Interviewer: How does a small protein grip a site that mixes a strand's polar backbone with greasy helical side chains? The target is alpha-L-fucosidase from an unclassified Flavobacterium: MGECYYKRSIFEEHKYKSAKTVIHILIDVVSKNGNLCLNIPLRGDGTIDEDERNVVLEIGQWMKINSEAIYNTRPWTVFGEGPAQESAAPLSAQGFNEGGGKPFSALDYRFTTKGNSLYVIGLGWPENGKTLIKSLSMGNPMRLDSINRIELLGAGELKFVRKEDGLEVILPSNRPELNYAYVLKIN

The starting minibinder has 65 residues: SIEDRLDPGGEIIENEDGNVLLILQPDPDAGVAKLMIITPPLTDDDIEILKEHFGFTDDDIAELQ

Computed backbone of the complex, before any changes:
């Protein structure tokens, strides 16, 4: 992170990165102790396209709800889990692979810590409304000793069951907006 | 203030506590606007970028942290 600076750009007016894509990249980079700066194309008159402006605003909305999991956090003992682990290696040599990575899914999670809190960031809302976070299974030697409370940022406390194969958290049936990335705060 | 450093069309998005989350700075000569997503702690490289490309002073950097 400290030596890795990651930049991306939206290359063409009609080939924008979605706010979802940018937020997923941000979460992956921060869980590995990195930061993100992007280039956004200007029109000939020096202004930003309305669609690009809306992307920036949506990122801002997501950050207003979820920045606790990003702001002043550190990596956990495990940066993440799931099938989209192509960014498991340091980003210093691979930082420009825009759009070439595997899509994140409901099986992909990233982890950050701050104080006594572990933040579990889900990169896709599961169809059945239940997580399975393998890094937090009962009996995993890298796990938290205890889990007392789980809260969905922007919503509230959630029910959970810690199983041998993973941590199952019961998500709200009414999906929040911007649920392509959601944050579980665990104490 | 950090807003005083921004060129025309620049924007800052803050949370309710006044922490800066996003900084948008147009650079017409380069044909792009730079979007810096502020995720403290800032590295020395982050600080260099904010000074060189966003025109920030040491006082501005301290405000972000």
């Amino acid at each position: 992170m400290g030596e890795c600076y990651y930049k991306r750009s939206i290359f063409e007016e009609h080939k924008y990165k979605s706010a979802k894509t940018v937020i997923h990249i941000l979460i992956d980079v921060v869980s590995k102790n990195g930061n993100l700066c992007l280039n956004i194309p200007l029109r000939g008159d020096g202004t930003i396209d309305e669609d690009e402006r809306n992307v920036v605003l949506e990122i801002g909305q997501w950050m207003k709800i979820n920045s606790e999991a990003i702001y002043n956090t550190r990596p956990w003992t495990v940066f993440g889990e799931g099938p989209a682990q192509e960014s498991a290696a340091p980003l210093s040599a691979q930082g420009f692979n825009e759009g070439g990575g595997k899509p994140f899914s409901a099986l992909d999670y990233r982890f950050t810590t701050k104080g006594n809190s572990l933040y579990v960031i889900g990169l896709g809302w599961p169809e059945n409304g239940k997580t399975l976070i393998k890094s937090l299974s009962m009996g995993n030697p890298m796990r938290l000793d205890s889990i007392n409370r789980i809260e969905l940022l922007g919503a509230g406390e959630l029910k959970f069951v810690r199983k041998e194969d993973g941590l199952e958290v019961i998500l709200p049936s009414n999906r929040p907006e911007l649920n392509y990335a959601y944050v579980l705060k665990i104490n | 203030s950090i807003e005083d450093r921004l060129d025309p069309g620049g924007e800052i998005i803050e949370n309710e506590d006044g922490n800066v989350l996003l900084i948008l700075q147009p650079d017409p000569d380069a044909g792009v606007a730079k979007l810096m997503i502020i995720t403290p702690p800032l590295t020395d490289d982050d600080i260099e970028i904010l000074k060189e490309h966003f025109g920030f002073t040491d006082d501005d950097i301290a405000e972000l942290q």

Designer: It pairs a strand with the target's and lays leucines against the helices. These complexes are models, and every binding outcome is predicted rather than measured. Residues are the binder's unless I assign them to the target.

Interviewer: How would predicted binding shift with Glu11→Asp/Val20→Asp/Val32→Thr/Leu35→Ile?

Designer: It would likely weaken sharply, with no reliable pose. Glu11 forms a salt bridge with target Arg53, and Leu35 meets target Ile40 and Val56. A shorter acid and altered branching may spoil both fits.

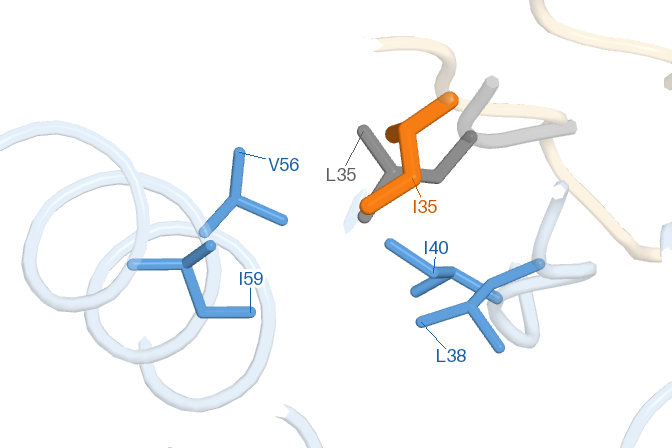
Leu35→Ile, old side chain gray and new orange, with target Leu38, Ile40, Val56 and Ile59 in blue. Here and below, any dashes link polar atoms that lie close in one sampled model; a bond that most other predictions lack is treated as absent in the text.

Interviewer: Would Ile13→Leu/Pro40→Leu be expected to raise or lower binding?

Designer: Lower it greatly, most likely; the binder's placement becomes uncertain. Ile13 only grazes the target, whereas Pro40 rests on target Tyr71, so losing proline's rigidity may matter more.

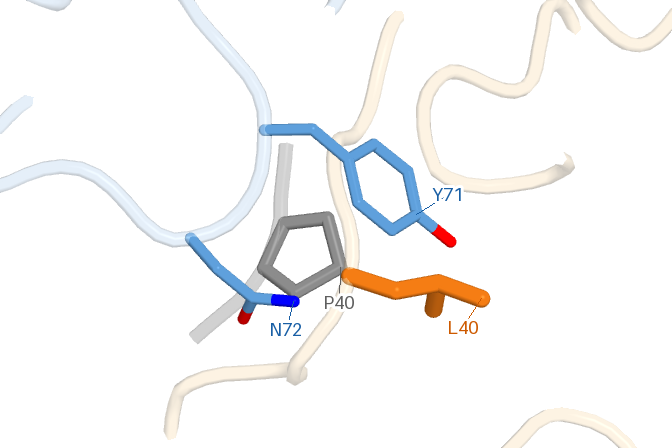
Pro40→Leu, overlaid on the earlier pose, with target Tyr71 and Asn72.

Interviewer: With Ala30→Ser/Val32→Ile/Thr43→Asn/His53→Asn, is the modelled complex more or less stable?

Designer: About equally stable, by prediction, so the start remains the working design. Positions 30 and 53 make no lasting contact. Position 32 lets go of target Ile40, and 43 of target Gly2, apparently at little cost.

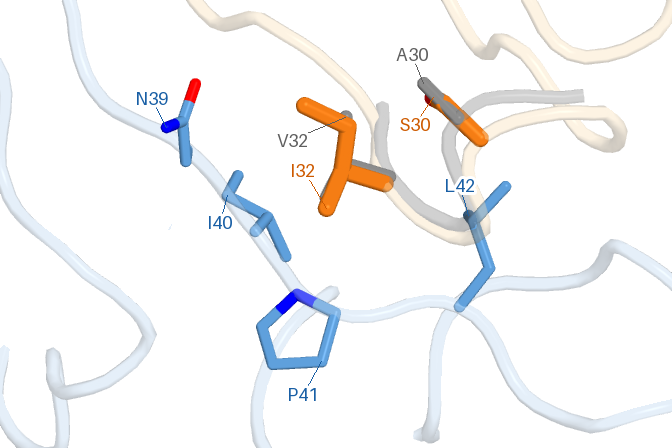
Val32→Ile/Ala30→Ser with target Asn39 through Leu42.

Interviewer: Does Leu21→Val/Gly31→Trp improve on the working design?

Designer: No, predicted binding declines steeply, and no convincing complex forms. Valine may fall short of target Met63 and Lys64, while tryptophan may crowd the spot where Gly31 hydrogen-bonds to target Leu42's backbone.

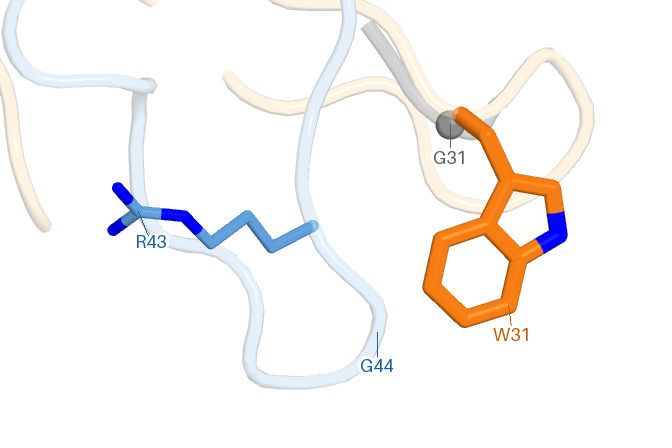
Gly31→Trp with target Arg43 and Gly44.

Interviewer: What happens with Lys34→Ile/Leu35→Phe/Asp46→Asn?

Designer: Binding is expected to deteriorate. Position 34 loses its hydrogen bond to target Asn39, while 46 keeps its own to target Asn35. Phe35 reaches more target residues, but Leu21 and Ile37 lose some packing, perhaps displaced by the ring.

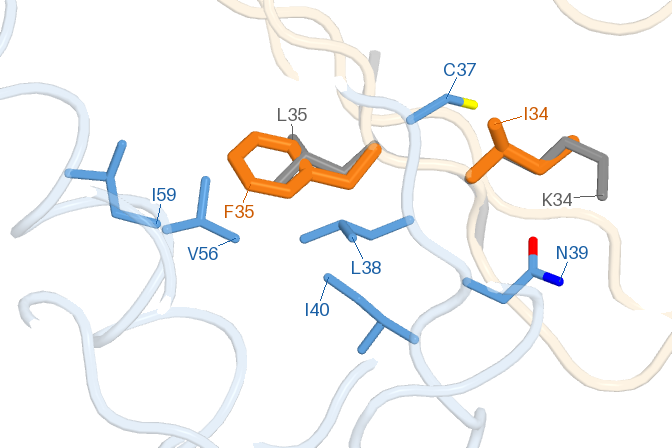
Leu35→Phe/Lys34→Ile with target Leu38, Asn39, Ile40, Val56 and Ile59.

Interviewer: Is the Leu22→Pro/Lys34→Gln version expected to bind any differently?

Designer: Yes, far more weakly in the prediction, without a dependable pose. Leu22 lies against target Ile59 from within a strand, which proline, lacking a backbone NH, could disrupt.

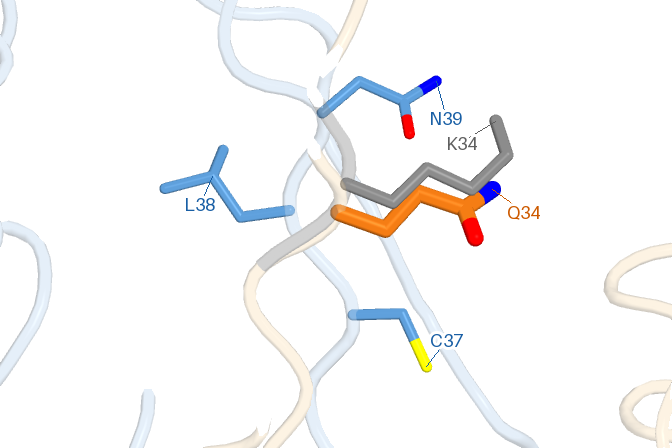
Lys34→Gln with target Cys37, Leu38 and Asn39.

Interviewer: How would computed binding shift with Ile13→His/Ala33→Arg/Lys34→Gln?

Designer: It would likely weaken drastically, leaving the docking unresolved. Ala33 pairs with target Ile40's backbone and tucks against target Ile48, where a long, charged arginine may not fit.

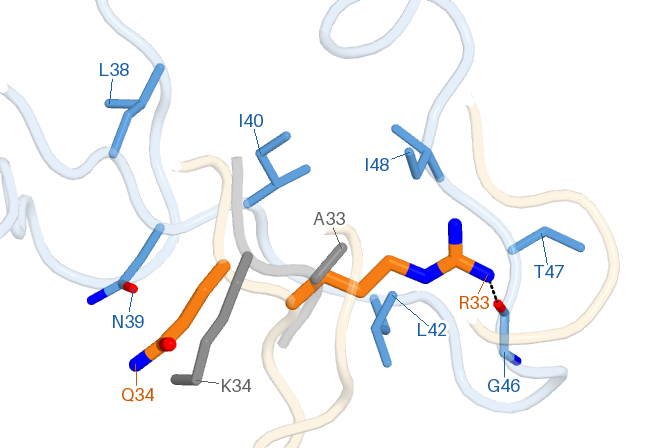
Ala33→Arg/Lys34→Gln with target Asn39, Ile40, Leu42 and Ile48.

Interviewer: Is Leu21→Ile/Leu22→Phe/Asp27→Gly/Leu35→Gln predicted to raise or lower binding?

Designer: Lower it severely, most likely, with no trustworthy pose. All three leucines sit against the target's helices. Burying polar glutamine beside target Ile40 and Val56 is one plausible cost.

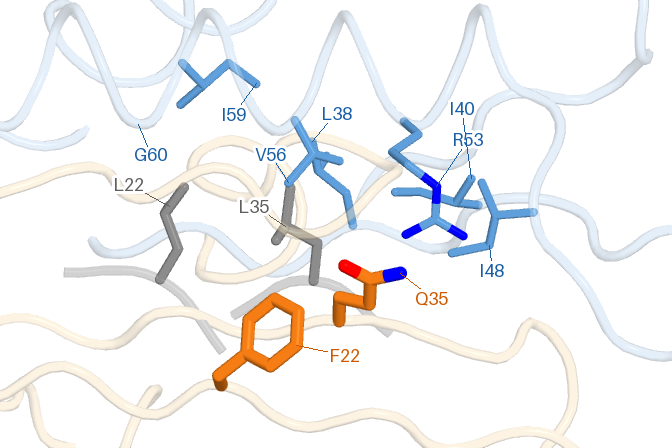
Leu35→Gln/Leu22→Phe, overlaid on the earlier pose, with target Ile40, Val56 and Ile59.

Interviewer: Would Lys34→Tyr/Thr43→Ser make the predicted complex more or less stable?

Designer: More stable, as modelled, and this becomes the working design. Tyr34 lies against target Asn39 where lysine hydrogen-bonded, Ser43 releases target Gly2, and Ile49 gains contact with target Cys37. Tyrosine's preference for strands may help.

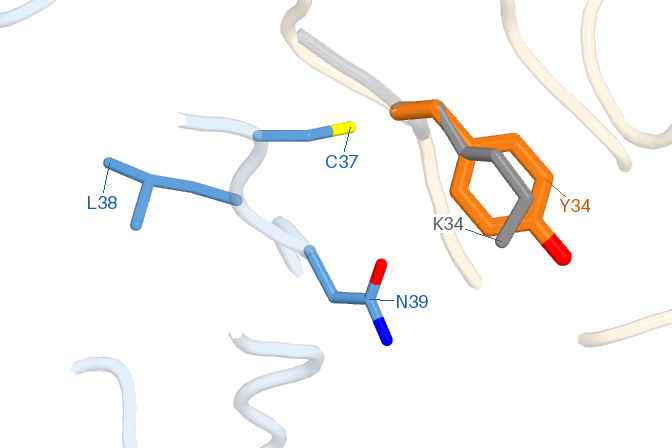
Lys34→Tyr with target Cys37, Leu38 and Asn39.

Interviewer: Does Asp7→Glu/Val32→Thr/Thr39→Asn/Ile49→Trp improve on that?

Designer: Yes, predicted binding improves, and all four carry forward. Asn39 trades packing against target Val30 and Ile70 for a hydrogen bond to target Asn72's backbone. Thr32 similarly trades packing for a bond to target Ile40's backbone. Glu7 stays clear and Trp49 only brushes target Cys37, so the polar bonds may explain the gain.

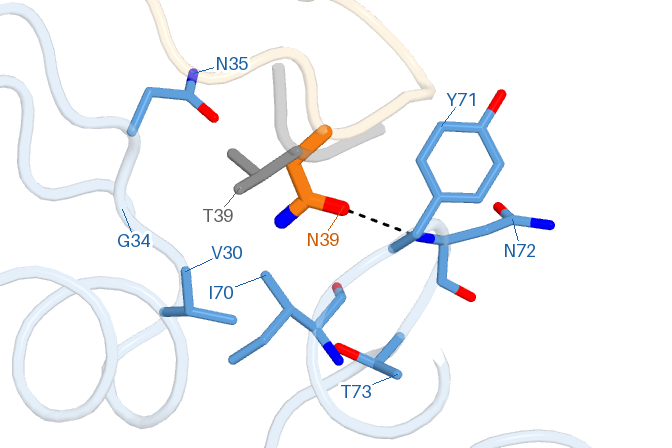
Thr39→Asn with target Val30, Asn35, Ile70 and Asn72.

Interviewer: What happens with Asp27→Asn/Ile38→Leu/His53→Asp?

Designer: Binding is expected to improve, and these join the working design. Where Ile38 skimmed target Tyr71, Leu38 settles against target Asn35, and neighboring Asn39 adds hydrogen bonds to target Asn35 and Thr73. Positions 27 and 53 remain peripheral. A better-seated loop may outweigh the contacts that Thr32 and Tyr34 lose.

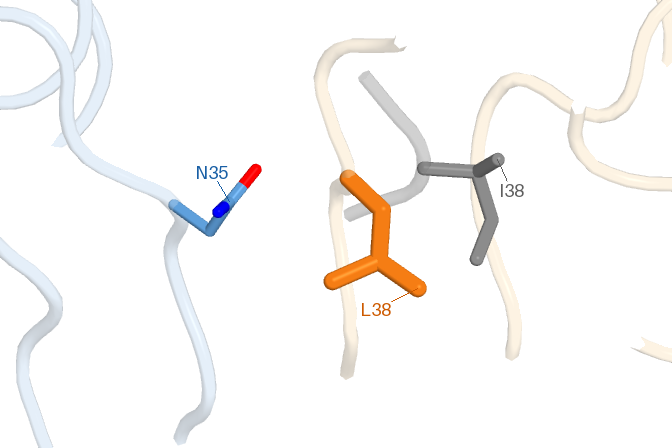
Ile38→Leu with target Asn35.

Interviewer: Is the Pro41→Glu/Phe54→Tyr version predicted to bind any differently?

Designer: No, essentially no differently in the model, so neither is kept. Glu41 replaces proline's packing and backbone bond to target Arg74 with a salt bridge, while position 54 loosens from target Cys37. Gains and losses may cancel.

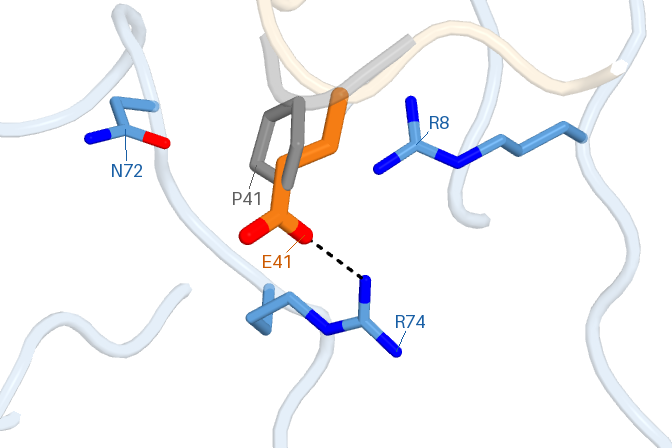
Pro41→Glu with target Arg8, Asn72 and Arg74.

Interviewer: How would modelled binding shift with Leu24→Phe/Leu35→Lys/Pro41→Phe?

Designer: It would likely weaken greatly; no credible pose emerges. Lysine would put a charge where Leu35 nestles against target Leu38 and Val56, though this round cannot single out one swap.

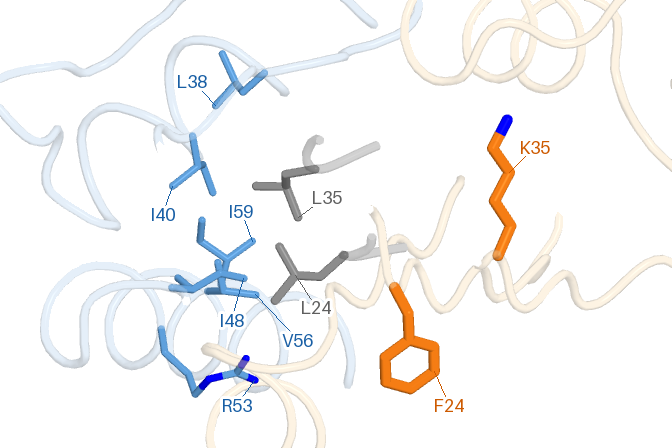
Leu35→Lys/Leu24→Phe, overlaid on the earlier pose, with target Leu38, Ile48 and Val56.

Interviewer: Would Glu14→Tyr/Pro40→Glu/Leu42→Ala/Asp45→Glu be expected to raise or lower binding?

Designer: Lower it a great deal, most likely. Glu40 scarcely reaches target Tyr71, and Glu45 loses aspartate's hold on target Met1 and Gly2. Positions 14 and 42 had only glancing contacts, so I suspect the other two.

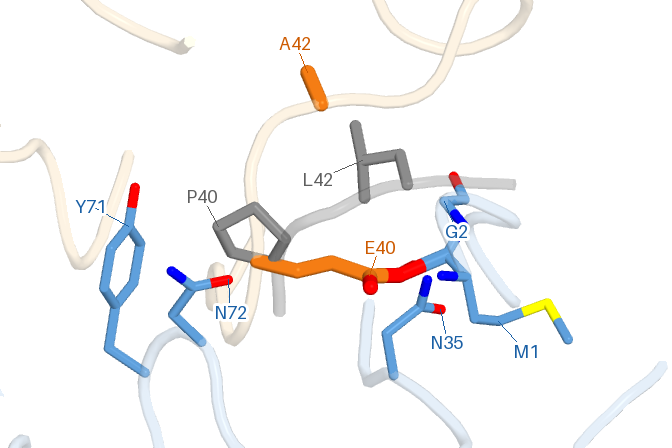
Pro40→Glu/Leu42→Ala with target Met1, Asn35, Tyr71 and Asn72.

Interviewer: With Gly9→Arg/Leu22→Arg/Leu24→Val/Leu35→Phe, is the computed complex more or less stable?

Designer: Much less stable, by prediction. Phe35 keeps the strand pairing, but the binder shifts. Positions 22 and 24 leave the patch formed by target Ile48, Val56 and Ile59, and positions 9 and 11 both release target Arg53.

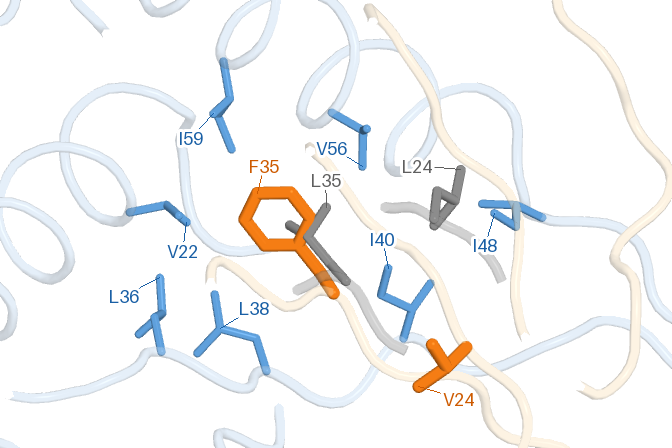
Leu35→Phe/Leu24→Val with target Leu38, Ile40, Ile48, Val56 and Ile59.

Interviewer: Is Leu24→Lys/Gly31→Ser/Ser43→Arg predicted to improve binding?

Designer: No, computed binding falls steeply, with no settled placement. Leu24 covers target Ile48 and Val56, probably poor neighbors for a charge, and serine may disturb Gly31's backbone pairing.

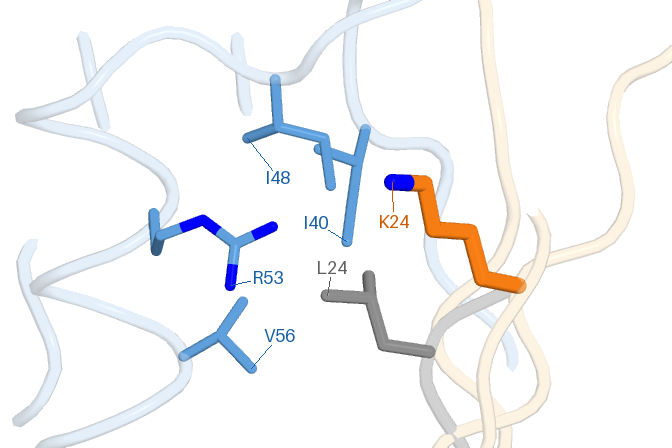
Leu24→Lys with target Ile40, Ile48, Arg53 and Val56.

Interviewer: What happens with Pro41→Ile/Asp45→Ser?

Designer: Predicted binding deteriorates sharply. Ile41 still touches target Arg74 but loses the backbone hydrogen bond, and Ser45 abandons target Met1 and Gly2. Either loss could be responsible.

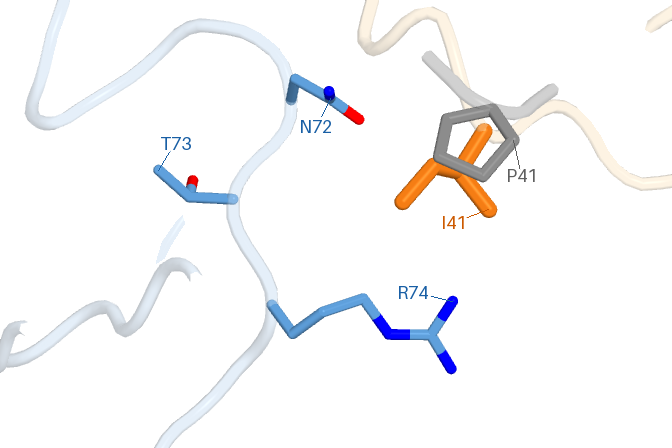
Pro41→Ile with target Asn72, Thr73 and Arg74.

Interviewer: Which design comes out best?

Designer: The working design from round eleven, predicted to bind far better than the start, with a confidently modelled interface: SIEDRLEPGGEIIENEDGNVLLILQPNPDAGTAYLMILNPPLSDDDIEWLKEDFGFTDDDIAELQ

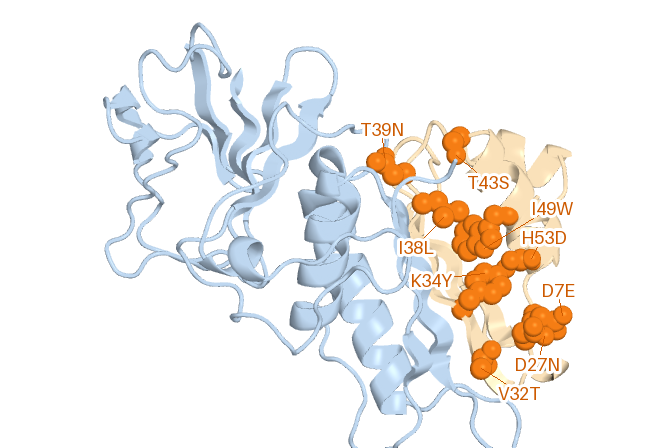
The final complex, target pale blue and binder pale orange, with side chains changed from the start as orange spheres.

Interviewer: So what does this target want?

Designer: The predictions favor a strand whose Gly31, Ala33, Leu35 and Ile37 pair with the target's backbone, with 31 and 33 kept small. Leucines at 21, 22, 24 and 35 cover the hydrophobic face, while Glu11 meets target Arg53. In the loop, the models favor Leu38 for packing, Asn39 for hydrogen bonds and rigid prolines at 40 and 41, although glutamate at 41 appears tolerable. Short, polar Asp45 and Asp46 tie down the following helix.

The predictions disfavor charged or polar replacements for the four strand leucines, reshaping Leu35, bulk at 31 or 33, proline at strand position 22, and replacing Pro40 or Asp45. Because the swaps come in groups, each single-position preference remains an inference.